The target was the right handed beta helix domain-containing protein from Clostridium saccharobutylicum.

Target sequence: MLNNCFYCTTIFLNEGIYYLDYNTEINGILITKPVNLIGINSRTLTKLNEDSTKYAITINSSNVRISNFKIDGSENFLFRDAIHFEENGGENIVIDNIEITRITRRGISFFGKNTNNCLVENCRFSYIKEQVNLLLK

Starting minibinder sequence: MAVTFEVDGQKITLEKGPSRKNIIFKFPDGSTVIVEQIKPSDDPDAEQKATLSDKNGVIKEVEF

Co-folded model of the target and the binder:
Amino acid sequence: MLNNCFYCTTIFLNEGIYYLDYNTEINGILITKPVNLIGINSRTLTKLNEDSTKYAITINSSNVRISNFKIDGSENFLFRDAIHFEENGGENIVIDNIEITRITRRGISFFGKNTNNCLVENCRFSYIKEQVNLLLK
Amino acid sequence: MAVTFEVDGQKITLEKGPSRKNIIFKFPDGSTVIVEQIKPSDDPDAEQKATLSDKNGVIKEVEF
């Protein structure tokens, strides 16, 4: 039961601003294994420069929780998608207490072939330039 | 094909795609939007349904 994985890693995002400026990698934080990614206090994921990085968080695994932080593309809307599901972005995903703002294209892109049983809870979306919160392509 | 809901002070737009799974959105005001497949199918064109509800019941249902 992957939802009940006793050995699932929990990663805490410390308070403050995390800059996702990788220059050559399209994915900011790439999740390829079951994990809980949990913000502490006021944690913001953003970026400063136009570069190759277009997704703040890419989910490419089942059994992932991301919780309690903000994703902000800044005044230049530097993220294409805040949360992007890749092909292996799978099932049993929880996205809760996330604020998503100033994004060019999508708040959450559900691109995974096997995406299922997802809960998006207590999230807020603002300033999504293309006004698409969900894409099922 | 897209459907838009006004919920919890937000405008939520859902676009139809080729793969369809059960996805639940829950909002701080207690409202929900539930996306579900209405026919068993791997067909990317298969119909899906989005249901907006609040604490008083279903507000809107859209097939798309």

All structures and binding outcomes here were computed, not measured.

## Round 1: positions 22, 24 and 26

Introducing Asn22Val + Ile24Met + Lys26Tyr into the binder greatly decreased its predicted affinity. The original residues, all in the binder's third strand, had paired backbone to backbone with target Asn117, Cys118, Val120 and Asn122. The variant could not be placed reliably on the target, so the loss could not be traced to any one change, and the starting design stayed.

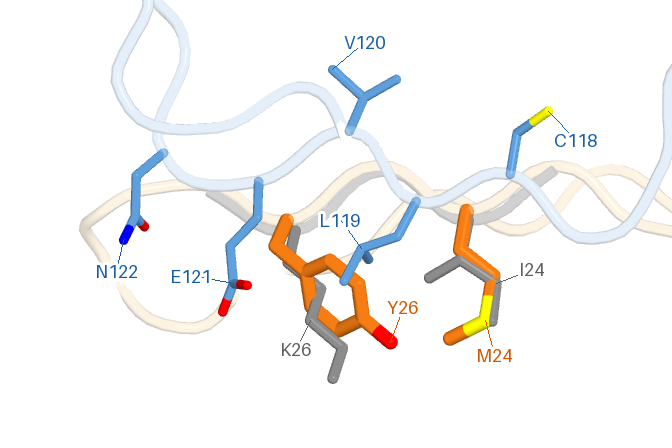
Lys26Tyr and Ile24Met are overlaid on the earlier pose beside target Cys118 to Asn122, with old side chains gray, new ones orange and target residues blue. Throughout, dashed lines are the polar contacts of just the one model drawn; the discussion ignores those that don't recur across predictions.

## Round 2: position 10

The binder carrying Gln10Met outperformed the starting design in predicted binding. Gln10, in the second strand, had hydrogen-bonded to the backbone of target Cys123 and Phe125 and rested against Arg124. Methionine gave up those bonds but lay against both Arg124 and Phe125, suggesting that a flexible nonpolar chain could compensate through packing. This became the best design so far.

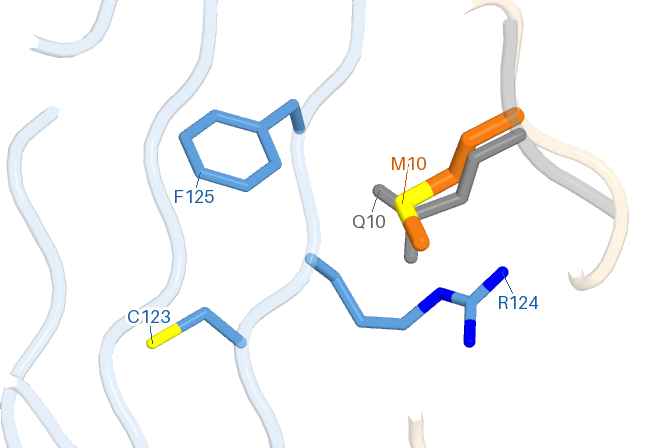
Gln10Met is shown with target Cys123, Arg124 and Phe125.

## Round 3: positions 10, 14 and 28

With Met10Ile + Leu14Thr + Pro28Val, the binder was expected to bind far less avidly. Besides the contacts of Met10, the binder's Leu14 had touched target Leu134, and its loop residue Pro28 had touched target Asn122. All the replacements branch close to the backbone and might have fitted these sites poorly, but no dependable complex emerged to test that idea. The changes were dropped.

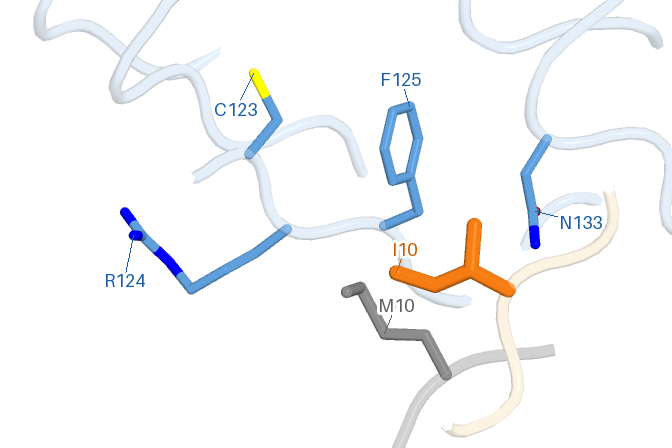
Met10Ile is shown with target Cys123, Arg124, Phe125 and Asn133.

## Round 4: positions 11, 12 and 24

The computed result for Lys11Gly + Ile12Trp + Ile24Tyr was much weaker binding. Gly11 lost the backbone hydrogen bond to target Asn133, and Trp12 met target Phe125 and Asn133 instead of Leu134. Tyr24 preserved the strand pairing. The binder's Glu15 also lost its salt bridge to target Arg106. A flexible glycine beside a bulky tryptophan may have unsettled the second strand, and the variant was set aside.

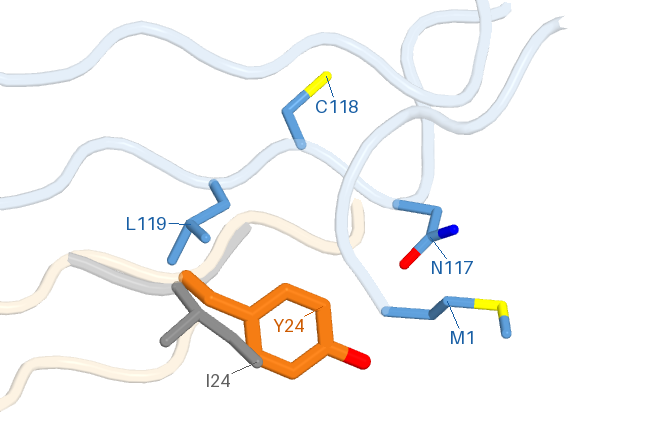
Ile24Tyr is shown with target Met1, Asn117, Cys118 and Leu119.

## Round 5: positions 10, 11 and 22

Carrying Met10Leu + Lys11Leu + Asn22Tyr, the binder was predicted to be far weaker than the best design so far. Leu10 touched target Phe125 and Asn133 but no longer Arg124. Leu11 lay against target Gln131 and paired with Asn133, while Tyr22 kept the existing backbone bonds. The binder's Asp8 lost both its salt bridge and its hydrogen bond to target Arg124, a plausible source of the decline. None of the changes was kept.

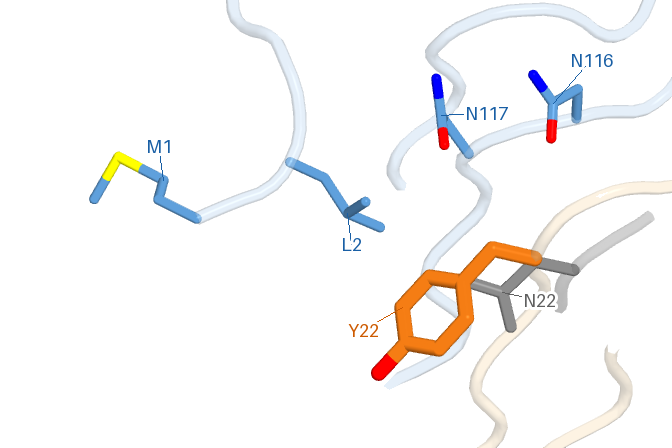
Asn22Tyr is shown with target Met1, Leu2, Asn116 and Asn117.

## Round 6: positions 15, 18 and 24

Introducing Glu15Met + Pro18Asp + Ile24Asp sharply decreased predicted affinity. Methionine could not reproduce the salt bridge from Glu15 to target Arg106. The aspartates put charges where Pro18 had leaned on target Lys137 and Ile24 on target Leu119. Any of these could have been costly, but the binding geometry was too uncertain to tell, and the set was discarded.

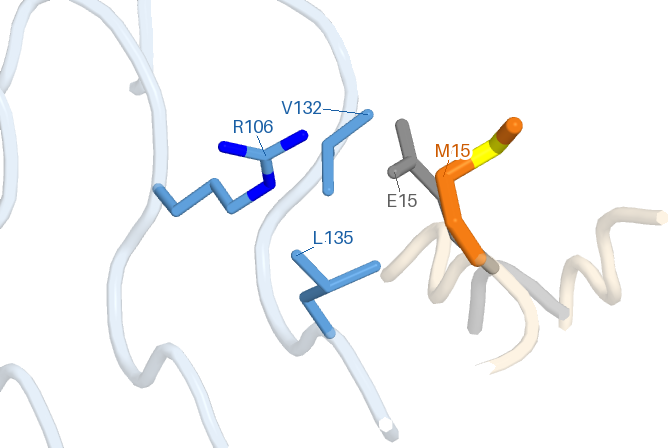
Glu15Met is overlaid on the earlier pose with target Arg106, Val132 and Leu135.

## Round 7: positions 14, 15 and 22

The binder carrying Leu14Phe + Glu15Gln + Asn22Lys roughly matched the best design so far in predicted binding. Phe14 reached target Leu136 as well as Leu134. Gln15 replaced the salt bridge to target Arg106 with a hydrogen bond and paired with the backbone of Leu134 and Leu136. Lys22 retained the backbone bonds of Asn22. Gains and losses may have balanced, and the Gln10Met design remained in place.

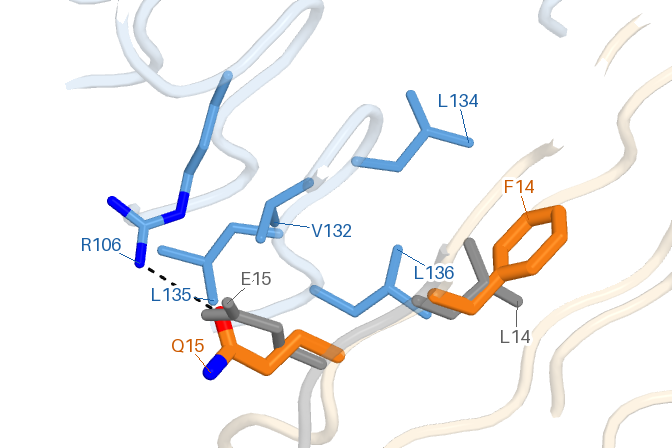
Glu15Gln and Leu14Phe are shown with target Arg106, Val132, Leu134, Leu135 and Leu136.

## Round 8: position 34

With Ile34Arg, the binder was expected to bind less avidly. Neither residue at this fourth-strand position made lasting contact with the target, yet binder Asp8 and Met10 loosened their hold on target Arg124, and binder Leu14 left target Leu134. The charged side chain may have disturbed the binder's own packing and shifted the interface indirectly. Ile34 was retained.

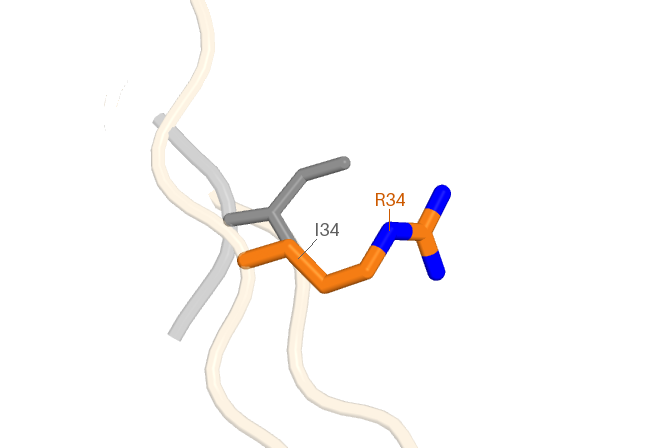
Ile34Arg is shown with no target residue close enough to be drawn.

## Round 9: position 8

The computed result for Asp8Val was much weaker binding. From a binder loop, Asp8 had held target Arg124 through a salt bridge and a backbone hydrogen bond. Valine made no stable target contact, and the salt bridge between binder Glu15 and target Arg106 disappeared too. The charge pair with Arg124 thus appeared to anchor this end of the interface, and Asp8 stayed.

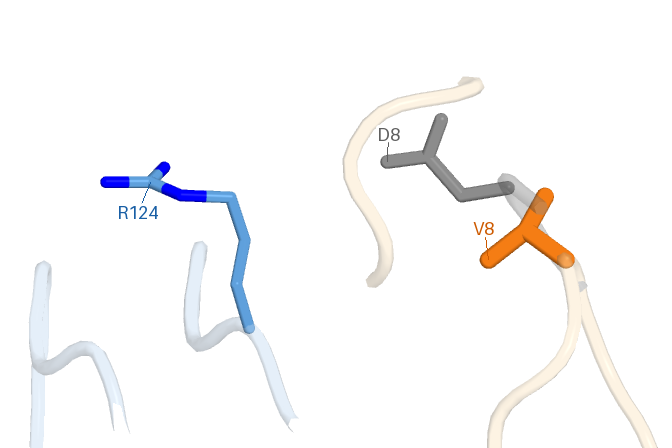
Asp8Val is shown with target Arg124.

## Round 10: position 8

Carrying Asp8Asn, the binder was predicted to be far weaker than the best design so far. Asparagine is close to aspartate in size and can form hydrogen bonds, but it lacks the charge to form a salt bridge with target Arg124. The model found no convincing placement for this discarded variant. Together with the valine result, that suggested the negative charge itself mattered.

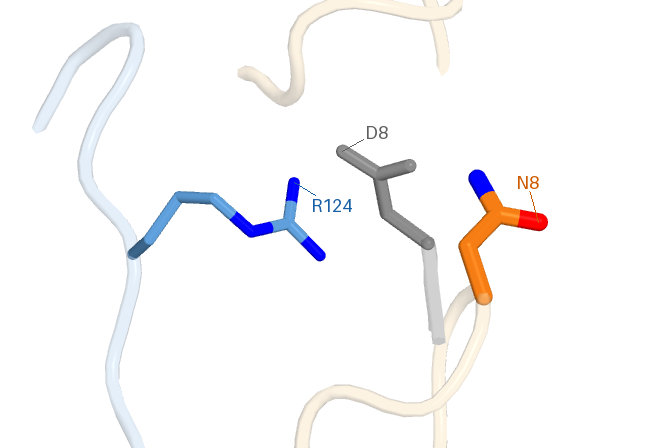
Asp8Asn is overlaid on the earlier pose with target Arg124.

## Round 11: position 14

Introducing Leu14Ile decreased predicted affinity. The new side chain lay against target Leu136 instead of Leu134, and binder Asp8 lost its backbone hydrogen bond to target Arg124. Because the two isomers are similarly hydrophobic, shape was the likelier cause, with the earlier branch of isoleucine perhaps keeping it from Leu134. Leucine was kept.

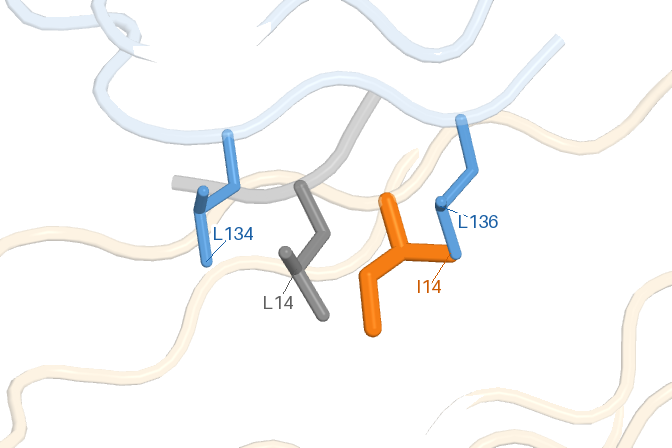
Leu14Ile is shown with target Leu134 and Leu136.

## Round 12: positions 10, 19 and 28

The binder carrying Met10Gln + Ser19Asn + Pro28Lys outperformed the best design so far in predicted binding. Gln10 regained its hydrogen bonds to the backbone of target Cys123 and Phe125. Asn19 grazed target Thr115, where serine had made no lasting contact, and Lys28 met target Asn122 as proline had. Binder Phe25 also gained contact with target Phe110. Since methionine alone had beaten glutamine earlier, the reversal could not simply be credited with the gain. All three changes were carried forward.

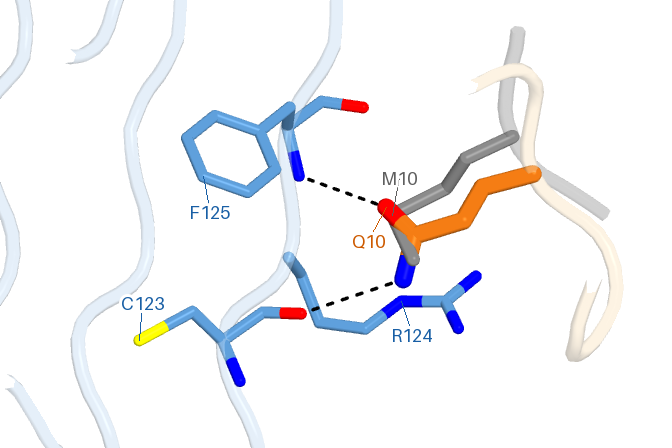
Met10Gln is shown with target Cys123, Arg124 and Phe125.

## Round 13: position 25

With Phe25His, the binder was expected to bind less avidly. Phe25, in the third strand, had nestled against target Phe110, Val120 and Leu134. Histidine kept the latter two but lost Phe110, and binder Arg20 lost hydrogen bonds to the target backbone. The smaller, more polar ring probably suited this hydrophobic patch less well, and Phe25 stayed.

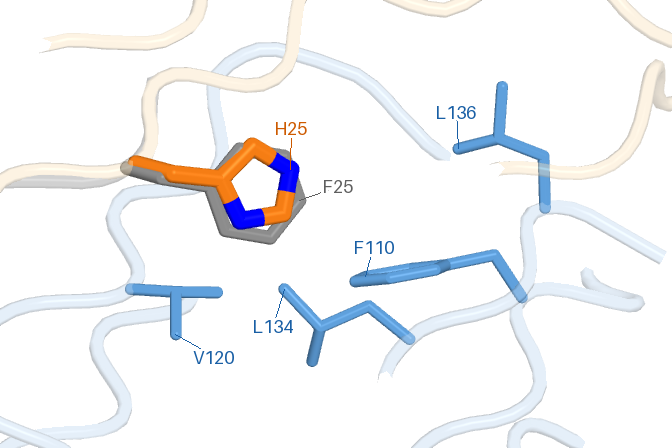
Phe25His is shown with target Phe110, Val120, Leu134 and Leu136.

## Round 14: positions 17, 20 and 47

The computed result for Gly17Ser + Arg20Ala + Glu47Lys was tighter binding. In the binder loop, Arg20 had hydrogen-bonded to the backbone of target Phe110, Leu136 and Lys137, whereas Ala20 only touched Thr115. Ser17 now bonded to the Phe110 backbone, where glycine had merely brushed Leu136 and Lys137, and binder Asn19 settled against target Lys113. Position 47, in the fifth strand, had no stable target contact in either form. The loop may have found a better fit, though no change was tested alone. This became the best design so far.

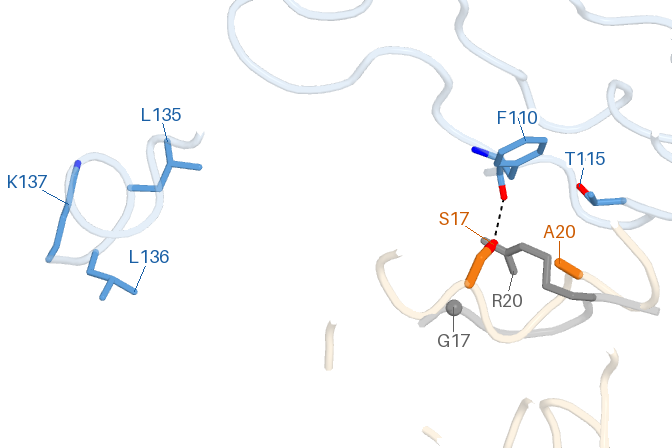
Arg20Ala and Gly17Ser are shown with target Phe110, Thr115, Leu135, Leu136 and Lys137.

## Round 15: positions 15, 20 and 22

Carrying Glu15Ala + Ala20Glu + Asn22Gln, the binder was predicted to be far weaker than the best design so far. Ala15 touched target Leu135 and paired with Leu136 but offered nothing to Arg106. Glu20 lay against target Thr115 and the nonpolar Leu136, while Gln22 kept the strand pairing. Losing the polar link to Arg106, which Gln15 had preserved, may have contributed, as may the new charge at position 20. The changes were dropped.

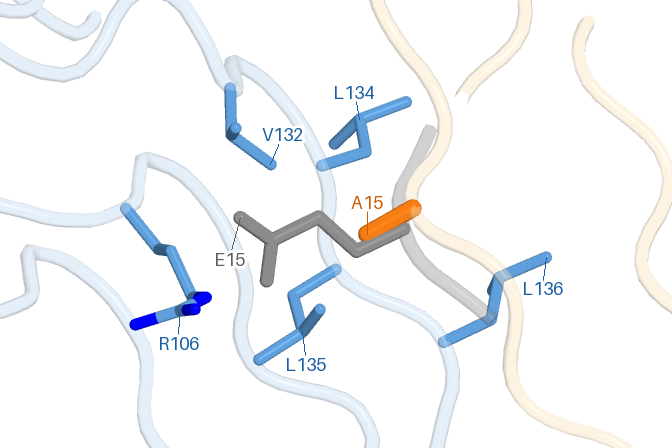
Glu15Ala is shown with target Arg106, Val132, Leu134, Leu135 and Leu136.

## Round 16: position 25

Introducing Phe25Lys greatly decreased predicted affinity. Phe25 had covered target Phe110 and Val120, and with lysine there the binder had no well-defined position on the target. As with histidine, the likely problem was polarity on a hydrophobic patch, here aggravated by a full charge. Phenylalanine was retained.

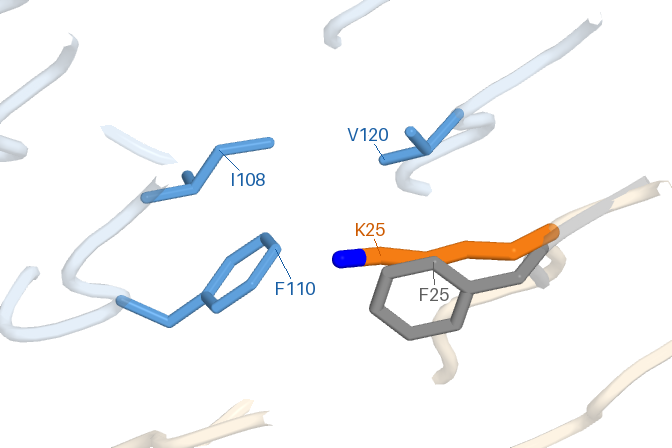
Phe25Lys is overlaid on the earlier pose with target Ile108, Phe110 and Val120.

## The overall best design

The best design came from round 14 and had this sequence: MAVTFEVDGQKITLEKSPNAKNIIFKFKDGSTVIVEQIKPSDDPDAKQKATLSDKNGVIKEVEF

It differed from the start by Gly17Ser + Ser19Asn + Arg20Ala + Pro28Lys + Glu47Lys. Its predicted binding was far better, and its interface was modelled with confidence.

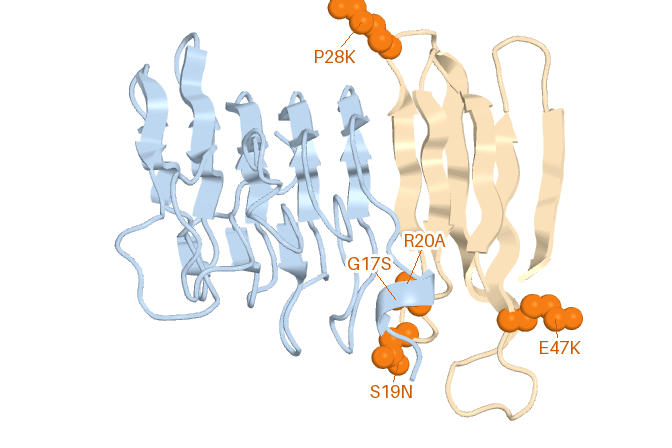
The final complex is shown with the target pale blue, the binder pale orange and side chains that differ from the start as orange spheres.

## What this target wants from a binder

The predictions favored a binder strand, residues 22 to 26, paired backbone to backbone with the target between Asn117 and Asn122. Its hydrophobic side chains matched the surface, with Ile23 and Phe25 against target Phe110 and its neighbors, and Ile24 against target Leu119. Single changes most clearly supported a large nonpolar ring at binder position 25 and a negative charge at position 8, facing target Arg124.

Elsewhere, the models favored glutamine or methionine at binder position 10, leucine over isoleucine at 14, and a polar partner for target Arg106 at 15, either glutamate or possibly glutamine. Ser17, Asn19 and Ala20 suited the target surface around Phe110, Lys113 and Thr115, although each arrived with other changes. The predictions argued against neutralizing Asp8, putting polar or charged residues at position 25, or replacing Ile34 with arginine, even though that position made no steady contact with the target.